# Fitting a nanobody to a Solanum peptidylprolyl isomerase

The surface covered by this nanobody ran from a short acidic helix, across a strand, to a loop bearing a tryptophan among charged residues. It belonged to a peptidylprolyl isomerase from Solanum, and the sequence shown may be just one domain of that protein. Nothing was assayed: every structure and every effect on binding here is a model's prediction.

Target: MSVMINNSILWVWNLNSVTEDEDIYTIFSRFEIVIFAQIIRDLETWDSHCYGFIEFEDNEACELAYFNMYNAIIDDRRIHVSFSHETILNIQQDNNQHE

Starting nanobody: QVQLVESGGGSVQAGGSLRLSCAASGQTSSIKMMGWFRQAPGKEREGVAALSTGFPFPYYADSVKGRFTVSLDNAKNTVYLQMNSLKPEDTALYYCAAMVTSGSAYRRNIKQIYWGQGTQVTVSA

Folding the sequences together gives this model.
């Protein structure tokens, strides 16, 4: 049984609504291999919730991305990045709100 | 303006498979996402699956994960939906959709979704 609360997942907050999944994939791939990247969107409208998460192949890649992208600007917005030990719980919370 | 042409709908028995296709034409360079919605009688339209242009990480509704696969051929501006292990609950009118965004130059977030005519999928017990 593996635990999904390691430092390989990075939250990205305060995104511009025009920022696309390909943009965060491309930008963050500068640091290491991205396994998974997704902006959280309303499935019915495809509106961006203006946050998302990125999974890197290992903790070192995630840490490098964190420090290099701290307070970075994407599409004229100053983003916030954070390590996430609770990414699974946050996704479950959002899904429960959409019952 | 973008126009969408769907194909591949039909009737199958439970457990069967269908593959939907949707070709986009017009100002296709502006498309940022393509995907599929469905609407069963008496229900609201719901999102099923989607991909960002050229991006390998698709979105799926929980009810179809593991059974449906969305894919995109960027060269043909064509999105596909492979539907396996079909259930009667999947019976619906399936719509292709394409999202276009504009406004980063104007700092406005204008989103437009273009819709196909829909293709019927009917799954009998």
């Amino acid at each position: 049984m593996s635990v999904m609360i390691n430092n390989s997942i990075l939250w990205v907050w305060n995104l511009n609504s025009v920022t696309e999944d390909e943009d965060i994939y491309t930008i963050f791939s500068r640091f290491e291999i991205v396994i998974f990247a997704q902006i959280i969107r309303d499935l019915e409208t495809w509106d961006s919730h203006c946050y998302g998460f990125i999974e890197f192949e290992d903790n070192e890649a995630c840490e490098l991305a964190y420090f290099n992208m701290y307070n970075a600007i994407i599409d004229d917005r100053r983003i916030h990045v954070s390590f996430s030990h609770e990414t699974i719980l946050n996704i479950q919370q959002d899904n429960n709100q959409h019952e | 303006q973008v126009q969408l042409v769907e194909s591949g709908g039909g009737s199958v028995q439970a457990g069967g498979s269908l593959r939907l296709s949707c070709a986009a034409s017009g100002q296709t360079s502006s498309i940022k996402m393509m995907g599929w919605f469905r609407q069963a009688p008496g229900k609201e339209r719901e999102g099923v699956a989607a991909l960002s242009t050229g991006f390998p990480f698709p979105y799926y509704a929980d009810s179809v994960k593991g059974r449906f696969t969305v894919s995109l051929d960027n060269a043909k501006n064509t999105v596909y939906l492979q539907m396996n292990s079909l259930k009667p609950e999947d019976t619906a009118l399936y719509y292709c959709a394409a999202m276009v965004t504009s406004g980063s130059a104007y700092r406005r977030n204008i989103k437009q979704i273009y819709w196909g005519q829909g293709t019927q999928v009917t799954v009998s017990a």

Numbering runs sequentially along each chain, rather than by an antibody scheme. At the start, the binder's CDR2 lay against target Y25, F36, Q38 and R41, while side chains from CDR1, CDR2, CDR3 and the framework met target W46. Each variant added one binder edit to the incumbent, the best design up to that point, and was compared with it.

## 1. F57Y

Once F57Y was made, the binder was predicted to grip the target far more tightly than the starting design did. In CDR2, F57 had rested on target F36. Tyrosine kept that contact, reached target Q38 and F53, and hydrogen-bonded to Q38 through its own backbone. Binder Y59 also gained hydrogen bonds to target Q38 and the R41 backbone. The benefit therefore seemed to come from a better-seated loop, beyond anything the added hydroxyl did directly. This variant became the incumbent.

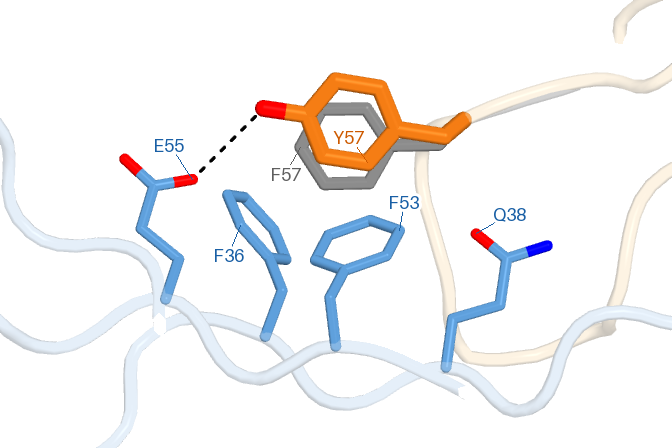
F57Y beside target F36, Q38 and F53, with the old side chain in gray, the new one in orange and target residues in blue. Only one of the repeated predictions is pictured each time, with dashes for its possible hydrogen bonds; the text goes by what most predictions agree on, which may be fewer bonds.

## 2. M34W

M34W likely made the binder neither tighter nor looser than the incumbent. This CDR1 position only grazed target W46, whether it held methionine or tryptophan, so the extra bulk bought no useful interface. Binder Y59 lost its packing on target Q38 at no evident cost. The edit was not kept.

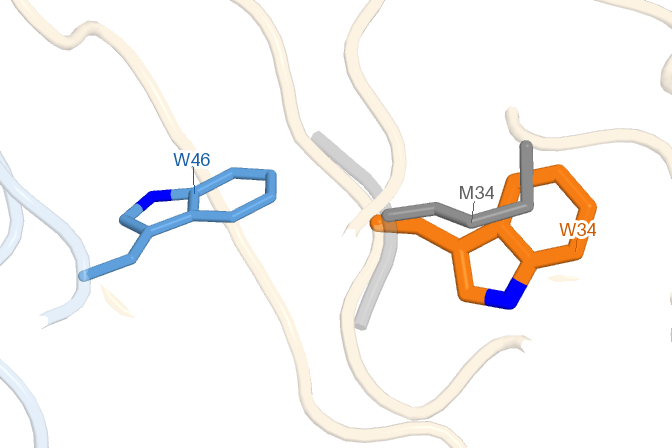
M34W near target W46.

## 3. F55H

Carrying F55H, the binder was essentially unchanged in predicted binding. In CDR2, F55 had lain against target F36 and A37. Histidine kept both, added target D21 and Q38, and hydrogen-bonded to the A37 backbone, while binder Y59 slipped off Q38. Polar groups give up bonds to water when buried, which may explain why more contacts brought no gain. Phenylalanine stayed.

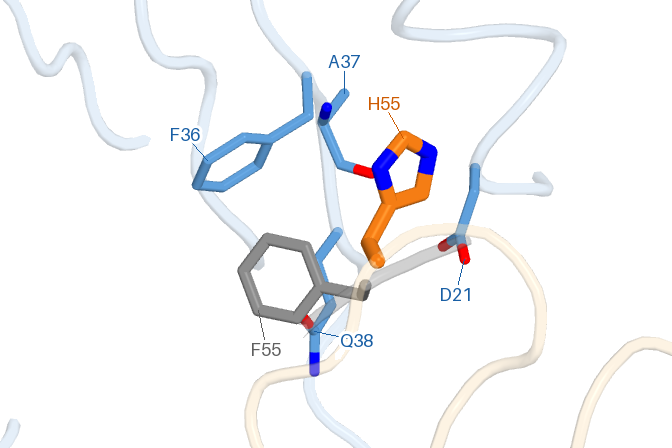
F55H with target D21, F36, A37 and Q38.

## 4. S52Y

Taken on its own, S52Y appeared to disfavor binding strongly in the model. The CDR2 serine had only brushed target D21, yet with tyrosine there the binder could not be placed reliably. A residue with little contact may still occupy a space too tight for a ring. The edit was dropped.

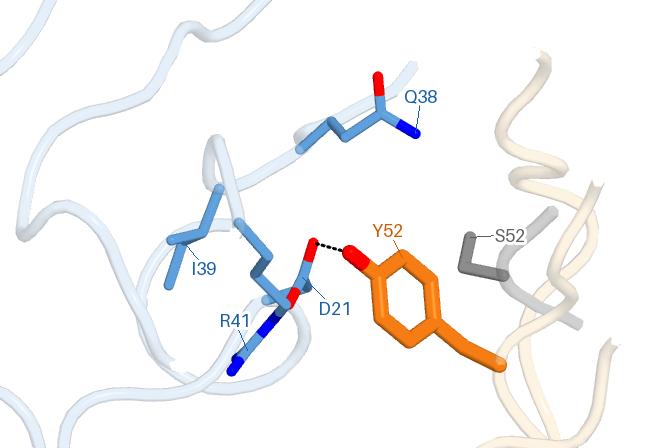
S52Y near target D21, Q38, I39 and R41.

## 5. I113G

On this prediction, I113G would make binding much weaker. In CDR3, I113 had pressed against target W46, and the glycine variant yielded no trustworthy complex. Removing the side chain presumably uncovered part of the tryptophan, and may also have loosened the loop. Isoleucine was retained.

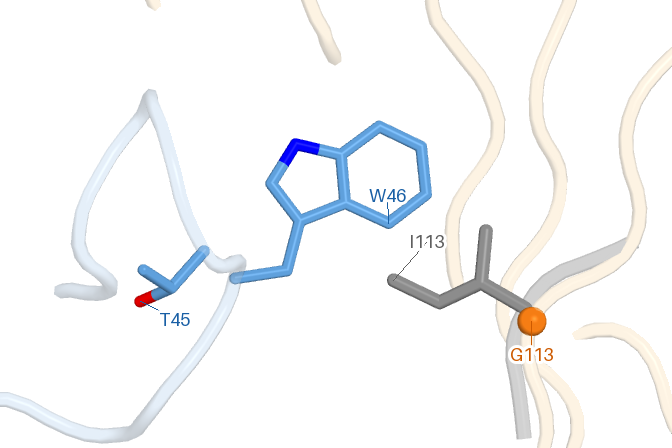
I113G beside target T45 and W46.

## 6. P58T

The computed effect of P58T on binding was favorable. The CDR2 proline had made no consistent target contact, and threonine merely skimmed target N96. The changes lay around it: binder S52 gained a hydrogen bond to target Q38, and binder Y57 settled onto target I40. In exchange, Y57 left target F36, and both Y57 and Y59 lost their hydrogen bonds to Q38. Releasing proline's backbone constraint may have let the loop find a better fit. This variant, F57Y/P58T, became the incumbent.

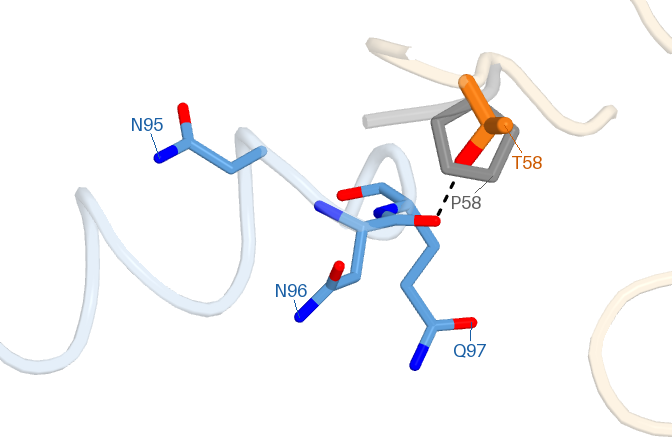
P58T near target N95, N96 and Q97.

## 7. N109R

With N109R in place, the binder was expected to hold the target about as tightly as the incumbent did. In CDR3, N109 had touched target V18 and E20 and hydrogen-bonded to the S17 backbone. Arginine stayed against E20 and formed salt bridges with target E20 and D23, but gave up S17 and V18. The charge suited this acidic patch, though the trade apparently came out even. The edit was set aside.

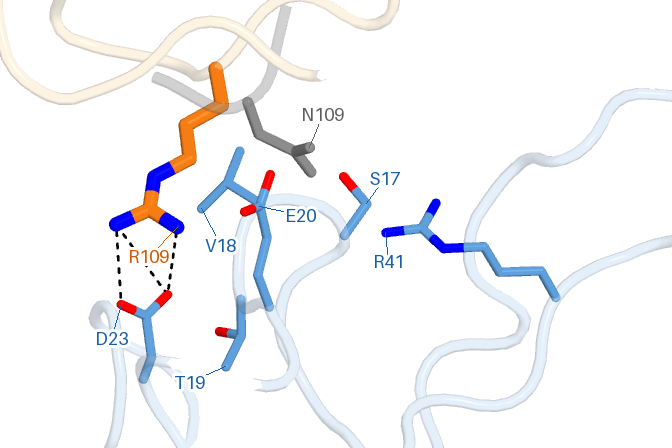
N109R with target S17, V18, E20 and D23.

## 8. Y57I

Y57I likely made the nanobody a looser binder than the incumbent. Tyrosine had spanned target Q38, I40 and F53, whereas isoleucine reached only F53. A new salt bridge between binder R107 and target D23 did not compensate. The shorter, branched side chain seemed unable to cover the strand as the tyrosine had, and Y57 stayed.

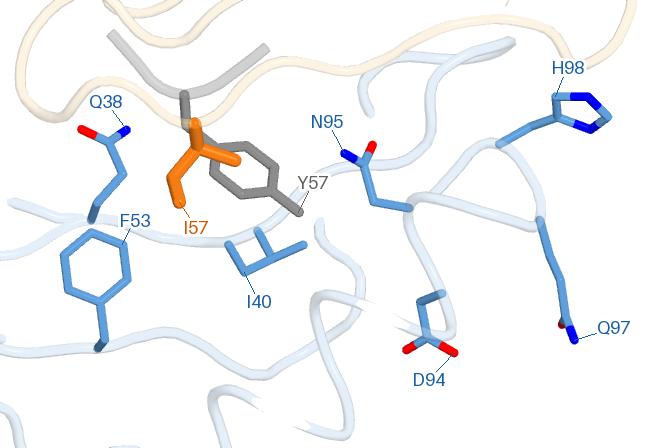
Y57I with target Q38, I40 and F53.

## 9. K111I

Carrying K111I, the binder was severely impaired in predicted binding. This CDR3 lysine had formed a salt bridge with target D47 and a hydrogen bond to the T45 backbone. Isoleucine could make neither and sat only loosely near target R41, W46 and D47. This edge of the loop apparently needed a charged hydrogen-bond donor, so lysine remained.

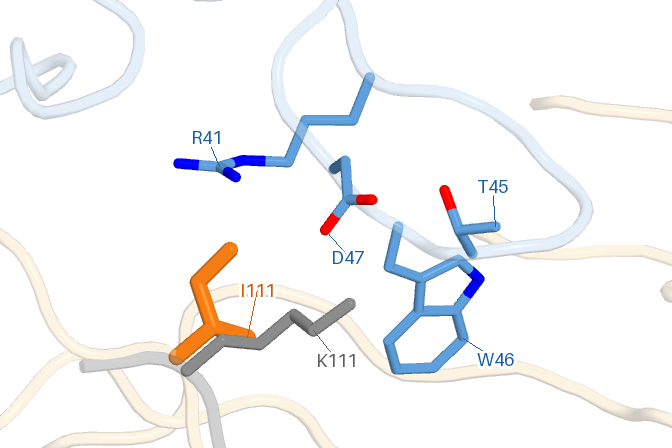
K111I with target R41, T45, W46 and D47.

## 10. Y59R

By itself, Y59R appeared to work heavily against binding in the prediction. In CDR2, Y59 had lain along target R41 and hydrogen-bonded to its backbone. Arginine preserved the hydrogen bond but packed against target L43 instead. Losing the ring's contact with R41, and bringing another positive charge near it, plausibly accounted for the damage. The edit was discarded.

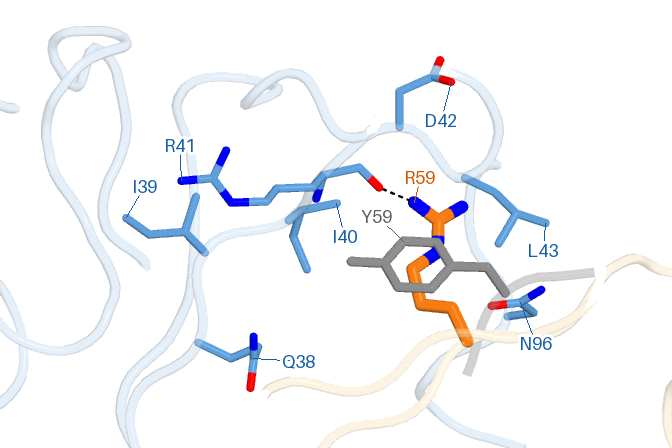
Y59R with target R41 and L43.

## 11. S52Y

Made again, now on the F57Y/P58T incumbent, S52Y was predicted to leave binding much weaker. Serine's hydrogen bond to target Q38 gave way to tyrosine packing on D21 and Q38, with hydrogen bonds to D21 and the I39 backbone. Binder Y59 and T101 also gained contacts, with target Q38 and E20 respectively.

However, binder M33 came off target R41, binder F55 off F36 and binder Y57 off I40, while binder E46 drew near the like-charged target E44. The ring seemed to win its own contacts by displacing its neighbors. Serine was kept.

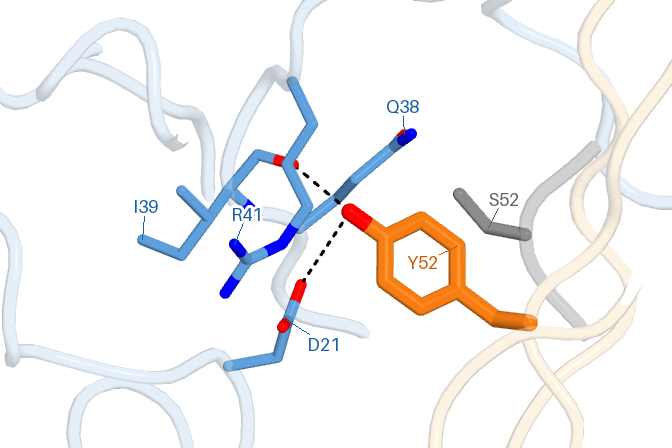
S52Y with target D21, Q38, I39 and R41.

## 12. M99F

The modelled effect of M99F on binding was highly detrimental. In CDR3, M99 had fitted against target R41 and W46, and with phenylalanine no dependable binding arrangement emerged. Both side chains are hydrophobic, so shape was the likelier problem: methionine can bend where a rigid ring cannot. The incumbent stood.

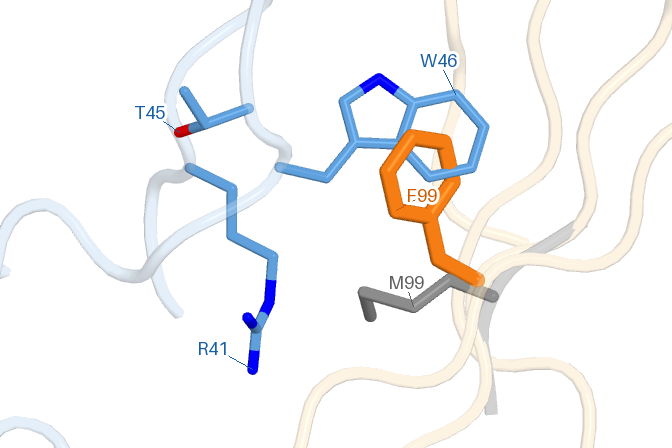
M99F near target R41, T45 and W46.

## 13. A50L

Once A50L was made, the binder was predicted to grip far more loosely than the incumbent. The CDR2 alanine had been in direct contact with target W46, and the leucine variant could not be positioned with confidence. If a methyl group already filled the gap, leucine would have crowded the tryptophan. Alanine stayed.

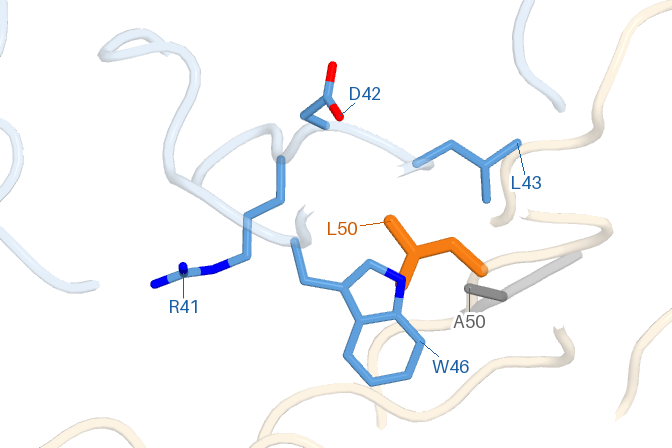
A50L near target R41, L43 and W46.

## 14. I113F

I113F likely loosened binding relative to the incumbent. Phenylalanine packed on target W46 just as isoleucine had, so the contacts did not explain the decline. Together with the larger predicted loss for glycine, it suggested that this position needed hydrophobic bulk of a particular shape. The edit was not adopted.

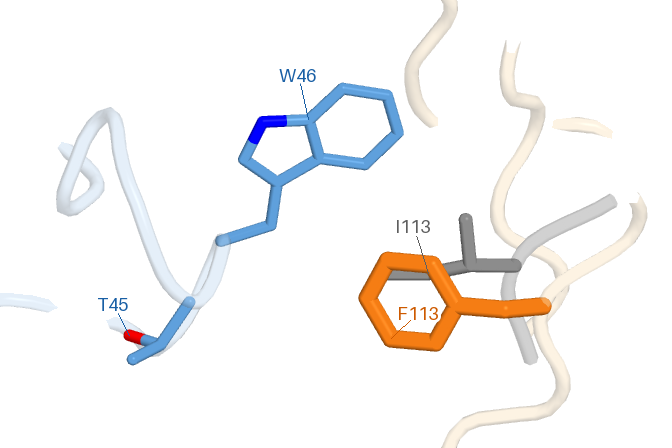
I113F beside target T45 and W46.

## 15. G54L

Carrying G54L, the binder was improved in predicted binding over the incumbent. The CDR2 glycine had had no lasting contact with the target, whereas leucine lay against target D21 and E22 in the helix. Binder F55 also gained target Y25 and I35, and binder Y57 returned to target F36. Even acidic residues offer carbon atoms to pack against, and leucine probably used these while steadying the loop. This variant became the incumbent.

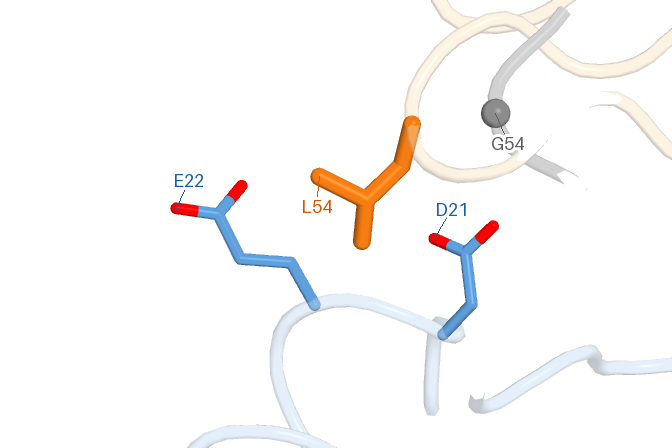
G54L with target D21 and E22.

## 16. M99R

Taken on its own, M99R appeared binding-neutral in the model. Arginine kept methionine's packing on target R41 and W46, consistent with a need for a flexible chain here. It added a salt bridge to target E20 but put its charge close to R41, and binder K32 and T101 lost their hold on E20. Gains and losses seemed to cancel, so methionine remained.

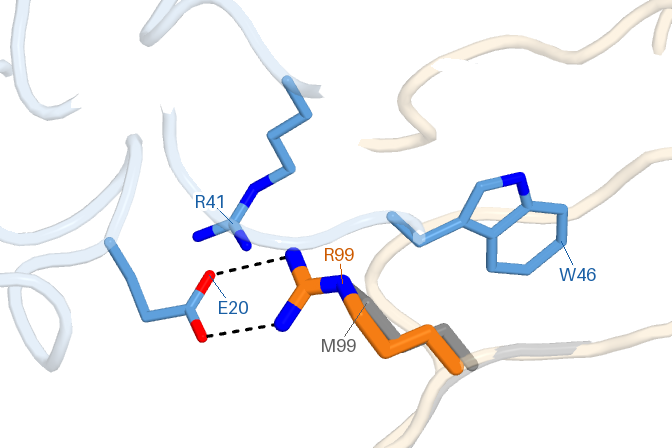
M99R with target E20, R41 and W46.

## 17. M33W

On this prediction, M33W would weaken binding greatly. In CDR1, M33 had nestled against target R41 and W46, and with tryptophan the model found no convincing placement. The large ring probably did not fit the space that methionine had occupied. The edit was dropped.

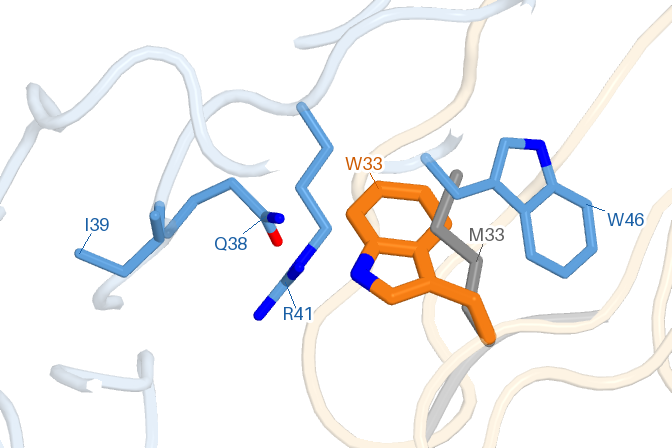
M33W near target Q38, I39, R41 and W46.

## The resulting design

The best design was G54L/F57Y/P58T, with all its edits in CDR2. It was predicted to bind far better than the starting nanobody, and its interface was modelled with confidence.

Final nanobody: QVQLVESGGGSVQAGGSLRLSCAASGQTSSIKMMGWFRQAPGKEREGVAALSTLFPYTYYADSVKGRFTVSLDNAKNTVYLQMNSLKPEDTALYYCAAMVTSGSAYRRNIKQIYWGQGTQVTVSA

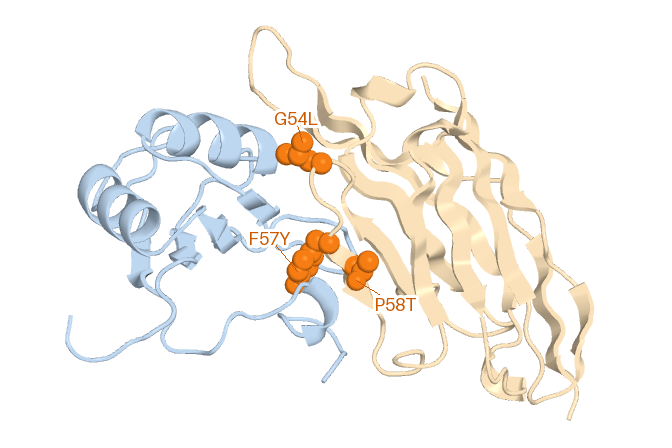
The whole final complex, with the target in pale blue, the binder in pale orange and the side chains changed from the start as orange spheres.

## What this target wants from a binder

The predictions favored a close-fitting hydrophobic pocket around target W46, lined by binder M33, F37, A50, A97, M99 and I113. They preferred a small residue at 50, isoleucine at 113 and flexible chains at 33 and 99. Beside the pocket, binder K111 supplied the positive charge and hydrogen-bond donor suited to target D47 and the T45 backbone.

Along the target's strand and the start of its loop, they favored tyrosines at binder 57 and 59, a ring at 55 and a small serine at 52. Threonine was preferred to proline at 58, and leucine to glycine at 54, against the helix. Binder K32, T101, R108 and N109 met the acidic surface around target E20, E22 and D23, but arginine at 99 or 109 only traded old contacts for new ones.

The predictions argued against crowding or hollowing out the W46 pocket, putting a bulky ring at binder 52, removing the charge at 111, or replacing the tyrosines with isoleucine at 57 or arginine at 59. New contacts tended to be favored when the surrounding loop also became better seated.